The target is an HPF/RaiA family ribosome-associated protein from Bacteroidota, or possibly one domain of it. The site is mostly helical, with arginines, tyrosines and glutamates on offer. The binder is an antibody Fv.

Target sequence: MKYTENYEGIKLDVQAVDINVDAAVQERIRKLLSRLGRYYRGITHADVYLEDKDTKSTKQKQVSIRLGVAGQDPFAAEYGDEFMALLAAVEEKLRRQLEKR

Starting Fv: VH: QVQLQQSGSELVRPGASVKLSCKASGYTFKSGISHWVKQRPGQGLEWIGTIQPVERRAYYDEKFKNKATLTVDTSSSTAFMQLSSLTSEDSAVYFCTREVFNPELGGDVFYWGQGTLVTVSA VL: QAVVTQESALTTSPGETVTLTCRSSTGAITLKDDVNWVQEKPDHFFTGLIGDTNIREPGVPARFSGSLIGHKAALTITGAQTEDESVYFCALLYGVHYVFGGGTKLTVL

Folding the sequences together gives this model.
């Protein structure tokens, strides 16, 4: 699954490798951007990567997000069992990076 | 645990200004969005404005943009609201709130101060 | 200007399940929206109950839950208690500003 949208003035690019993500996960990504935009208005784009590895040796989801800002782009990645929990953890890491600016 | 302590009640004359304070404890001030809310007797709640923690930019409802000024002092974990050119319509209880992302819950939560009564009397 | 609508009053009994609703004049409330529920107890004592539509705030009894029902946000009290007699407000985020509903007076008899 791969899509691009303009969300609240942010160019959102989402890539879900060999999977489709449900509407709840897609809405959670939008809520993440809306919340971060209330903390920092200089976000111009977001690159979102989701993967769900389900092999005999690996059962793990991944979320990573890079935010386009002036200067060095914030980036966070998390690995684990549930996309919703990973998105919350990534949001917290990105928020802390934005606060240091 | 977030706790918000607001300054004491104010009795002021028309045309004066007042500065209300809201001190946060148990949480870093930079992590939350501060809001201010007005409640007049027999009326509902009105959102006055918001101040962002990172850029310290304030946003106001149109009714309050020439009435209220929001500021923050991160060193004291205190949010401020100044009300200017007071009239009887400004007599109300004023609340500060903090909207805080809780990563364990995966969402935002609201904390409320106890309110500050402002009475504008001739 | 957006308007947020709540029931003006509801009556329930101890042990019953009651649902309070919150409707936006601008359209359906979805998971993208940010809905907050707060309780007003006597002497202007406000306590946050539900944040982010369905997140129970710390210290809030488990009988309180937030959800979406149809086009509305809902606060459900499962097994109401006499101490739940209060005024309940919802607030919706529109861009950078919140709009409050008029509040629902809940009576527990």
């Amino acid at each position: 699954m791969k899509y691009t949208e303009n969300y609240e003035g942010i160019k959102l690019d989402v890539q879900a490798v060999d999977i489709n993500v449900d509407a709840a996960v897609q809405e959670r990504i939008r809520k993440l951007l809306s919340r971060l935009g209330r903390y920092y208005r200089g976000i111009t784009h977001a690159d979102v990567y989701l993967e769900d590895k389900d092999t005999k040796s690996t059962k793990q989801k991944q979320v990573s997000i890079r935010l386009g800002v002036a200067g060095q782009d914030p980036f966070a990645a998390e690995y684990g069992d549930e996309f919703m929990a990973l998105l919350a953890a990534v949001e917290e890491k990105l928020r802390r990076q934005l606060e240091k600016r | 645990q977030v706790q918000l302590q607001q300054s004491g009640s104010e009795l002021v004359r028309p045309g004066a200004s007042v500065k209300l304070s809201c001190k946060a404890s148990g949480y870093t001030f930079k992590s939350g969005i501060s809001h201010w809310v007005k409640q007049r007797p027999g009326q509902g709640l009105e959102w006055i404005g918001t101040i962002q923690p990172v850029e310290r930019r304030a946003y106001y409802d149109e009714k309050f943009k020439n009435k209220a000024t929001l500021t923050v002092d991160t060193s004291s974990s205190t949010a401020f609201m100044q009300l200017s050119s007071l009239t009887s319509e400004d007599s109300a209880v004023y609340f500060c709130t903090r909207e805080v992302f809780n990563p364990e819950l995966g969402g935002d939560v609201f904390y409320w101060g106890q309110g500050t009564l402002v009475t504008v009397s001739a | 200007q957006a308007v947020v609508t709540q029931e003006s009053a509801l009556t329930t009994s101890p042990g019953e399940t009651v649902t309070l609703t919150c409707r936006s004049s601008t359209g359906a409330i979805t998971l993208k929206d940010d809905v907050n529920w707060v309780q007003e107890k006597p002497d202007h004592f406000f306590t946050g109950l539900i944040g982010d539509t369905n997140i129970r705030e710390p210290g809030v009894p488990a009988r309180f839950s937030g959800s979406l029902i149809g086009h509305k946000a809902a606060l459900t009290i499962t097994g109401a208690q006499t101490e739940d007699e209060s005024v309940y407000f919802c607030a919706l985020l529109y861009g950078v500003h919140y709009v409050f509903g008029g509040g629902t007076k809940l009576t527990v008899l």

Every structure and binding effect described here is computed, not measured. H: and L: mark the binder's heavy and light chains, and residues without a prefix belong to the target. Numbering runs sequentially along each chain. Each variant is made from and compared with the baseline, the best design so far.

## Variant 1

H:S31N/H:E99A/L:L31D changes CDR-H1, CDR-H3 and CDR-L1. The starting Fv cannot be placed reliably on the target, so the old contacts are unknown. Applied to this binder, the set yields a looser predicted binder. Its placement is also uncertain, so no contact explains the loss.

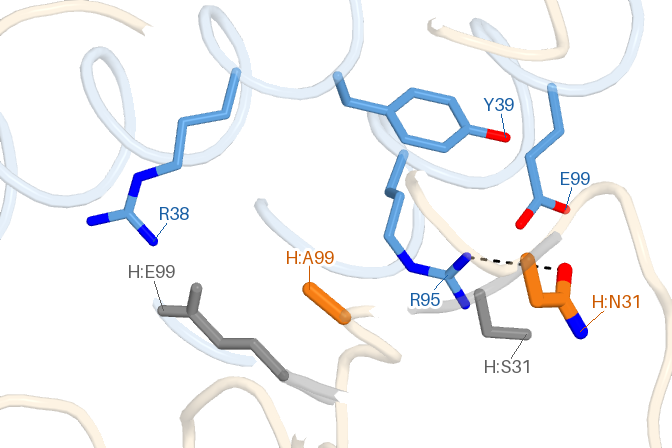
H:S31N/H:E99A beside R38, Y39, R95 and E99, with old side chains in gray, new ones in orange and target residues in blue. Here and below, any dashes link polar atoms that lie close in one sampled model; the description keeps to bonds found in a majority of the models.

## Variant 2

H:P53I/H:Y59R/L:L31Y removes a proline and adds a positive charge in CDR-H2, and puts an aromatic ring in CDR-L1. The old residues have no known partners. The computed binding verdict is unfavorable, and no dependable binding geometry emerges.

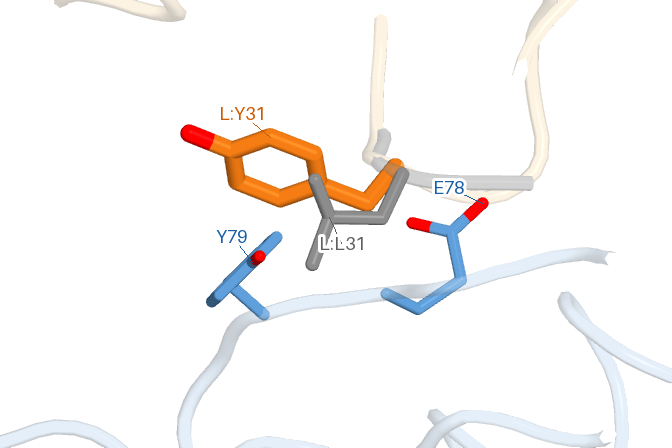
L:L31Y near E78 and Y79, with the old binder laid onto the new pose.

## Variant 3

L:D52P trades a CDR-L2 aspartate, its contacts unresolved, for proline. The predicted outcome is a loss of binding. Losing the charge or constraining the backbone could be responsible, but the complex is too uncertain to tell.

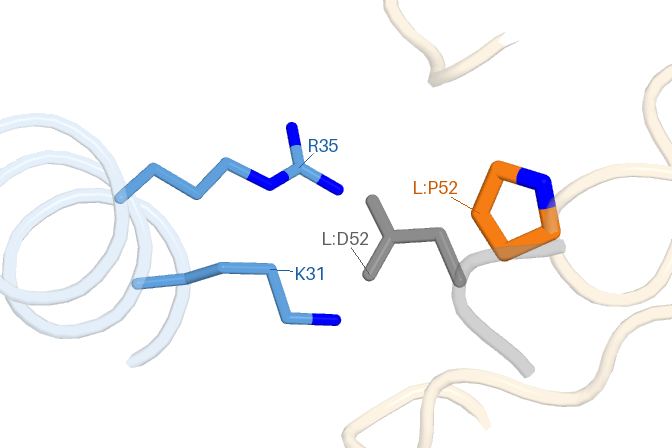
L:D52P with K31 and R35.

## Variant 4

H:F101M/H:P103V/L:K32Q/L:L93F alters hydrophobic residues in both CDR3 loops and removes a CDR-L1 charge, again with no known contacts to go on. Following these replacements, the complex is predicted to be less stable. It still lacks a reliable pose, and the starting Fv remains the baseline.

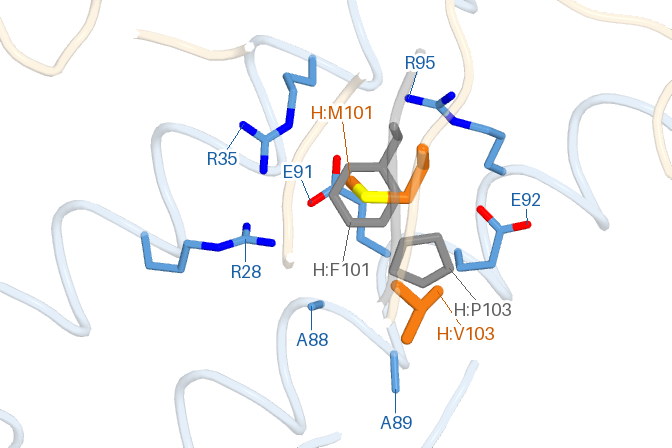
H:F101M/H:P103V with target residues including R35, A88, E91 and E92.

## Variant 5

H:E99I replaces a CDR-H3 glutamate of unknown contacts with a branched hydrocarbon. Predicted affinity improves, and this becomes the baseline. The Fv now has a credible pose, yet H:I99 makes no consistent contact with the target. The benefit may be indirect, perhaps through the shape of the loop.

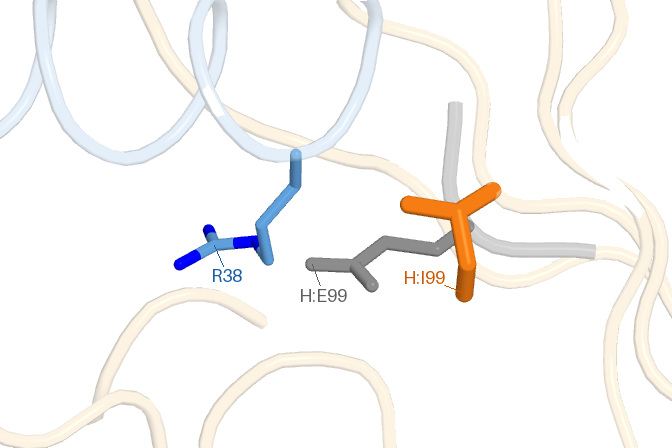
H:E99I with R38.

## Variant 6

In H:Q52D/H:Y59D/L:D33Q, the old glutamine hydrogen-bonds to the backbone of R38, the tyrosine grazes R41, and the aspartate's backbone bonds to K31. On this prediction, the set would make binding much weaker. The pose becomes unreliable. Aspartate is shorter than glutamine and its side chain cannot donate a hydrogen bond, which may matter at H:52, though any of the replacements could be at fault.

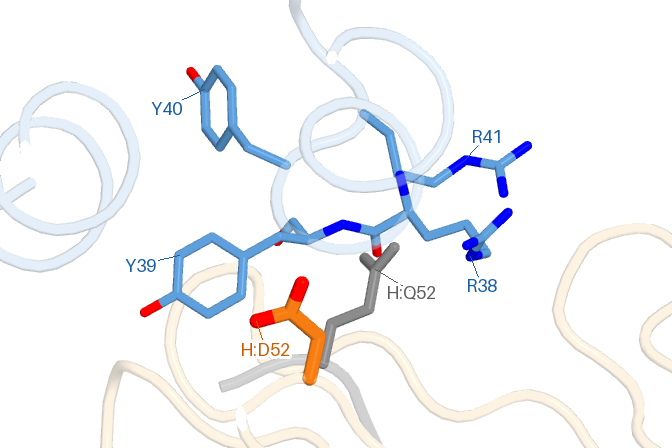
H:Q52D beside R38, Y39, Y40 and R41, with the variant laid onto the earlier pose.

## Variant 7

H:Q52K/H:F101Y/H:F110D/L:G95E replaces the same glutamine along with H:F101, which lies against R35, A88, E91 and E92. H:F110 has no lasting target contact, and L:G95 only brushes R38. The set yields a far looser predicted binder with no clear placement. Lysine may be repelled by the nearby arginines, or the tyrosine hydroxyl may not fit, but the effects cannot be separated.

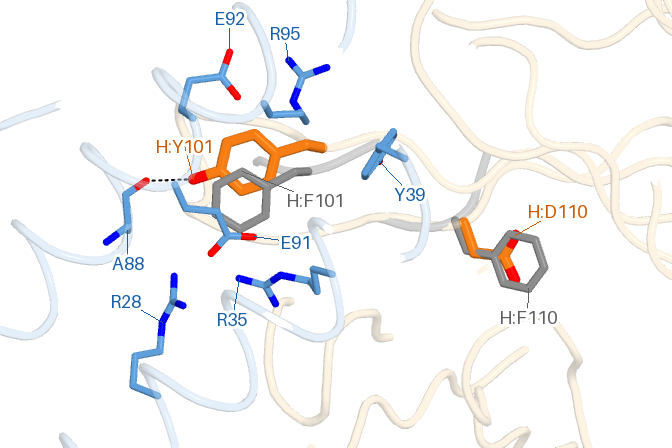
H:F101Y/H:F110D with target residues including R35, Y39, A88, E91 and E92.

## Variant 8

H:S31Y enlarges a CDR-H1 serine that lightly touches Y39, R95 and E99. The computed verdict is strongly unfavorable, and the Fv loses its defined pose. This single replacement suggests that there is too little room here for an aromatic ring.

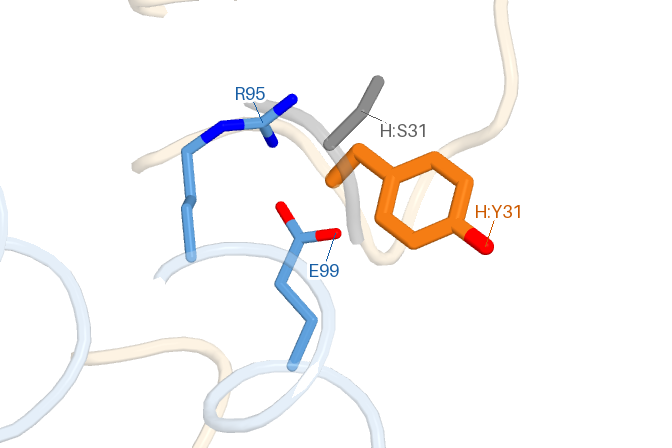
H:S31Y with R95 and E99.

## Variant 9

H:P53Q/H:G107A/L:D52S changes a proline resting on Y39, a glycine at the edge of R35, and an aspartate salt-bridged to R35. The predicted outcome is a large loss of binding, with no trustworthy pose. Serine cannot balance the arginine's charge, which is one plausible cause. Disturbed packing on Y39 is another.

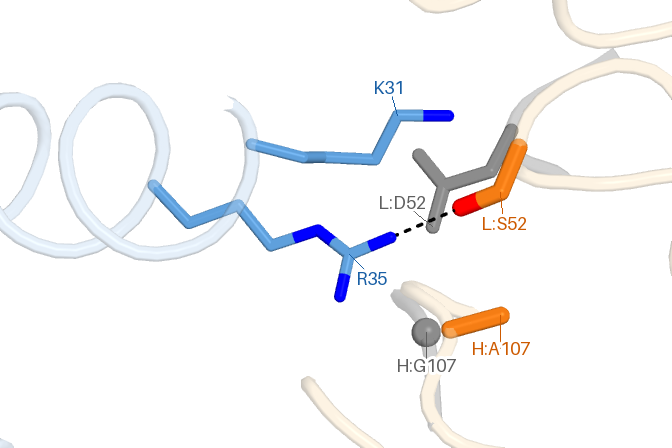
L:D52S/H:G107A with K31 and R35.

## Variant 10

L:L93E puts an acid in place of the CDR-L3 leucine that lies against R38. Following this replacement, the modelled complex is far less stable, and its geometry is uncertain. Although glutamate can pair with arginine, this position probably depends on the leucine's nonpolar packing, and partly burying a charge would be costly.

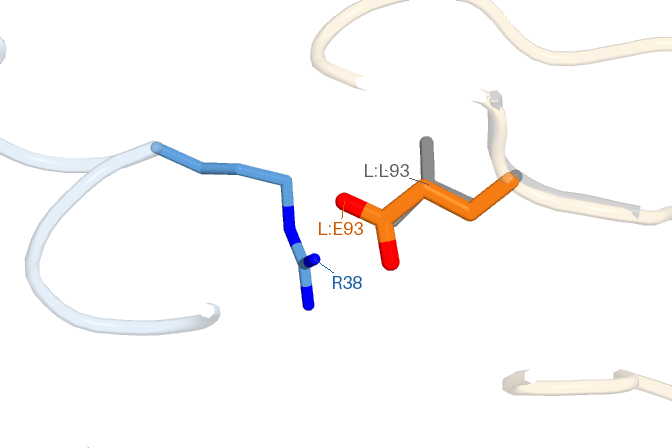
L:L93E beside R38, with the variant laid onto the earlier pose.

## Variant 11

H:Y59N/H:F101I/L:D52T/L:L93F affects the light contact with R41, the ring among R35, A88, E91 and E92, the salt bridge to R35, and the packing on R38. Predicted affinity is greatly reduced. No reliable pose remains, perhaps because the partners of R35 and R38 change together.

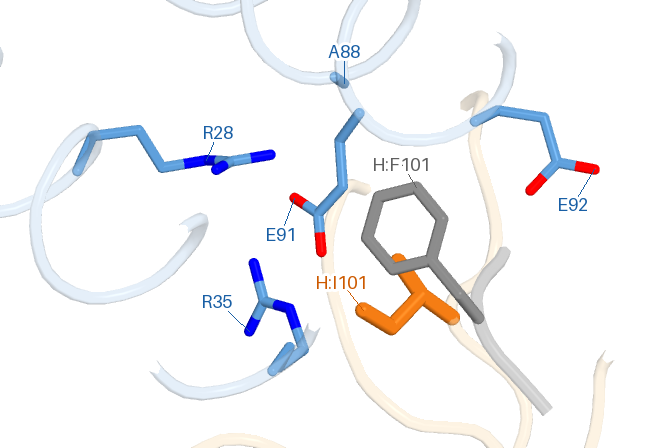
H:F101I among R28, R35, A88, E91 and E92, with the variant laid onto the earlier pose.

## Variant 12

H:E55Q neutralizes a CDR-H2 glutamate that rests on Y40. On this prediction, it would make binding stronger, and it joins the baseline.

The glutamine keeps the Y40 contact, reaches R41 and hydrogen-bonds to that residue's backbone. H:Y59 also settles against R41, while H:F101 loses contact with A88. An amide is about the size of a carboxylate but can donate a hydrogen bond, which likely suits the exposed backbone of this target loop.

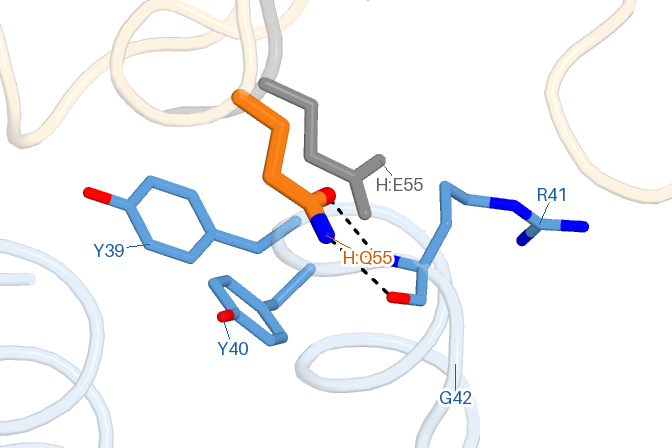
H:E55Q with Y39, Y40, R41 and G42.

## Variant 13

The replacements are H:Q52V/H:Y59V/H:G106A/L:K32R. In the baseline, H:Q52 bonds to the R38 backbone and touches Y39, and H:Y59 lies against R41. The backbones of H:G106 and L:K32 bond to R35 and E27, respectively. The set yields a looser predicted binder.

H:V52 keeps Y39 but loses the hydrogen bond, H:V59 leaves R41, and H:A106 only skims R28, R35 and A88. L:R32 forms a salt bridge with E27 but sits near the like charge of R30. Elsewhere, H:R57 picks up the R38 backbone while approaching the positive R41, and H:D108 stops packing against R35. Lost packing and charge repulsion may outweigh the new salt bridge.

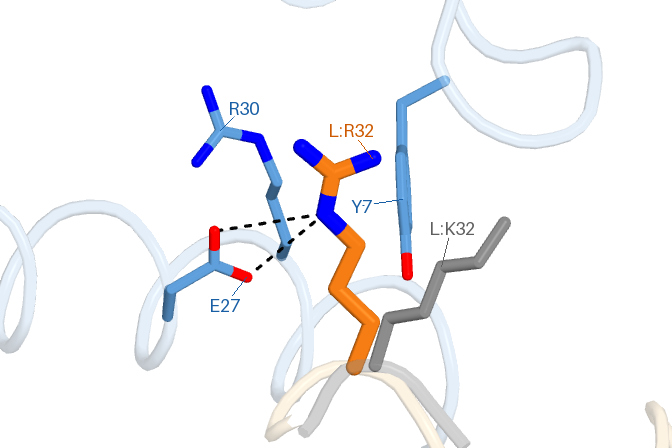
L:K32R with Y7, E27 and R30.

## Variant 14

H:R57L/H:I99E/H:G106N replaces an arginine grazing R41, an isoleucine with no stable target contact, and the glycine whose backbone bonds to R35. The computed verdict is favorable, and all three replacements are carried forward.

H:L57 lies along R41, presumably relieving repulsion between the arginines. The restored H:E99 forms a salt bridge with R38, and H:N106 hydrogen-bonds to R28 and touches A88. H:D108 gains a salt bridge to R35, H:V54 meets Y40, and H:F101 exchanges E92 for A88. The packing of H:Y59 on R41 and the bond from L:D33 to K31 are lost.

Removing this same glutamate improves the prediction in variant 5. Its value may depend on its surroundings, or the other two replacements may supply the gain.

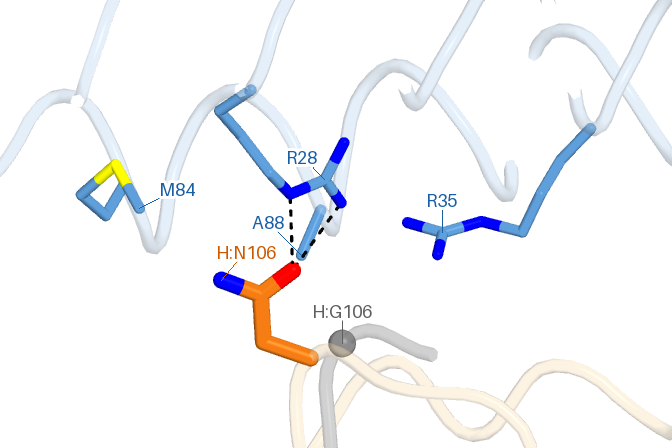
H:G106N with R28, R35, M84 and A88.

## Variant 15

In H:S34M/H:R56G/L:K32A/L:G95N, neither old heavy-chain residue holds a target contact, while L:K32 rests on E27 and L:G95 brushes R38. The predicted outcome is a gain in binding, and the set enters the baseline.

H:M34 and H:G56 also make no steady contact. L:A32 only grazes E27, L:N95 lightly touches E8, S34 and R38, and H:Q52 loses a hydrogen bond to the Y39 backbone. These contacts do not explain the gain, which may arise within the Fv itself.

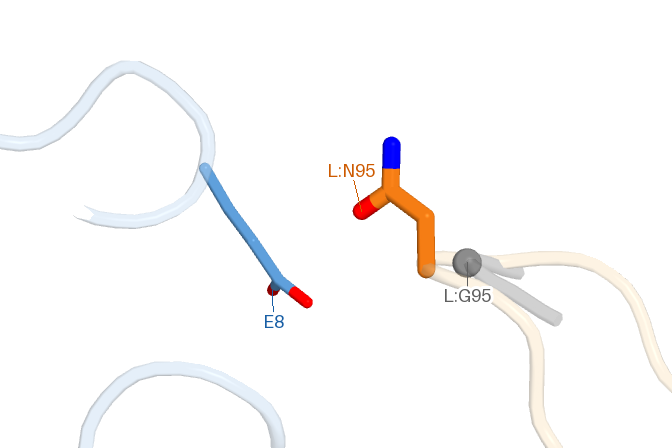
L:G95N with E8.

## Variant 16

H:T28S removes a methyl group from a CDR-H1 threonine that just reaches the target's E99. Following this replacement, the modelled complex is about equally stable, so the baseline stays. The serine hydrogen-bonds to E99, but such a bond at the rim may do little more than replace one to water.

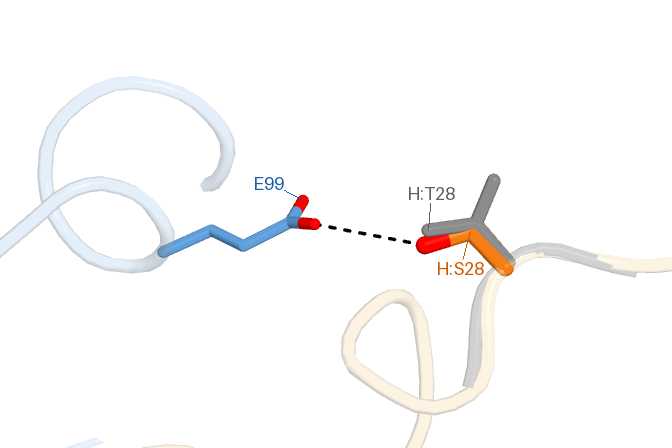
H:T28S with the target's E99.

## What the target wants

The best design is variant 15, with far better predicted binding than the start and a confidently modelled interface. Its net changes are H:S34M/H:E55Q/H:R56G/H:R57L/H:G106N/L:K32A/L:G95N.

Final Fv: VH: QVQLQQSGSELVRPGASVKLSCKASGYTFKSGIMHWVKQRPGQGLEWIGTIQPVQGLAYYDEKFKNKATLTVDTSSSTAFMQLSSLTSEDSAVYFCTREVFNPELNGDVFYWGQGTLVTVSA VL: QAVVTQESALTTSPGETVTLTCRSSTGAITLADDVNWVQEKPDHFFTGLIGDTNIREPGVPARFSGSLIGHKAALTITGAQTEDESVYFCALLYNVHYVFGGGTKLTVL

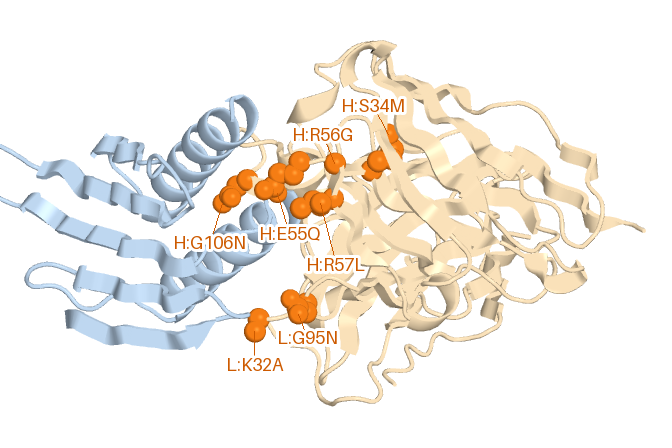
The whole final complex, with the target in pale blue, the binder in pale orange and side chains that differ from the start as orange spheres.

The predictions favor giving R35 and R38 both acidic partners and nonpolar packing. L:D52 and H:D108 pair with R35, while the ring of H:F101 spans R35, A88 and E91. R38 lies against H:I33, L:L93 and L:V96 and pairs with H:E99, although that acid's own benefit is unproven. Nearby, H:P103 meets E92, and the amide of H:N106 bonds to R28.

Along Y39, Y40 and R41, the predictions favor uncharged CDR-H2 side chains: amides at H:52 and H:55, and packing from H:V54, H:L57 and H:Y59. Glutamine at H:55 has the clearest support, since it is tested alone. The backbone of H:K30 adds a hydrogen bond to Y39.

Single replacements argue against a bulky ring at H:31, an acid at L:93 and proline at L:52. Combined replacements suggest, less firmly, keeping H:Q52, H:P53, H:Y59 and H:F101 and avoiding positive charges beside the target's arginines. A new hydrogen bond or salt bridge does not by itself ensure stronger predicted binding.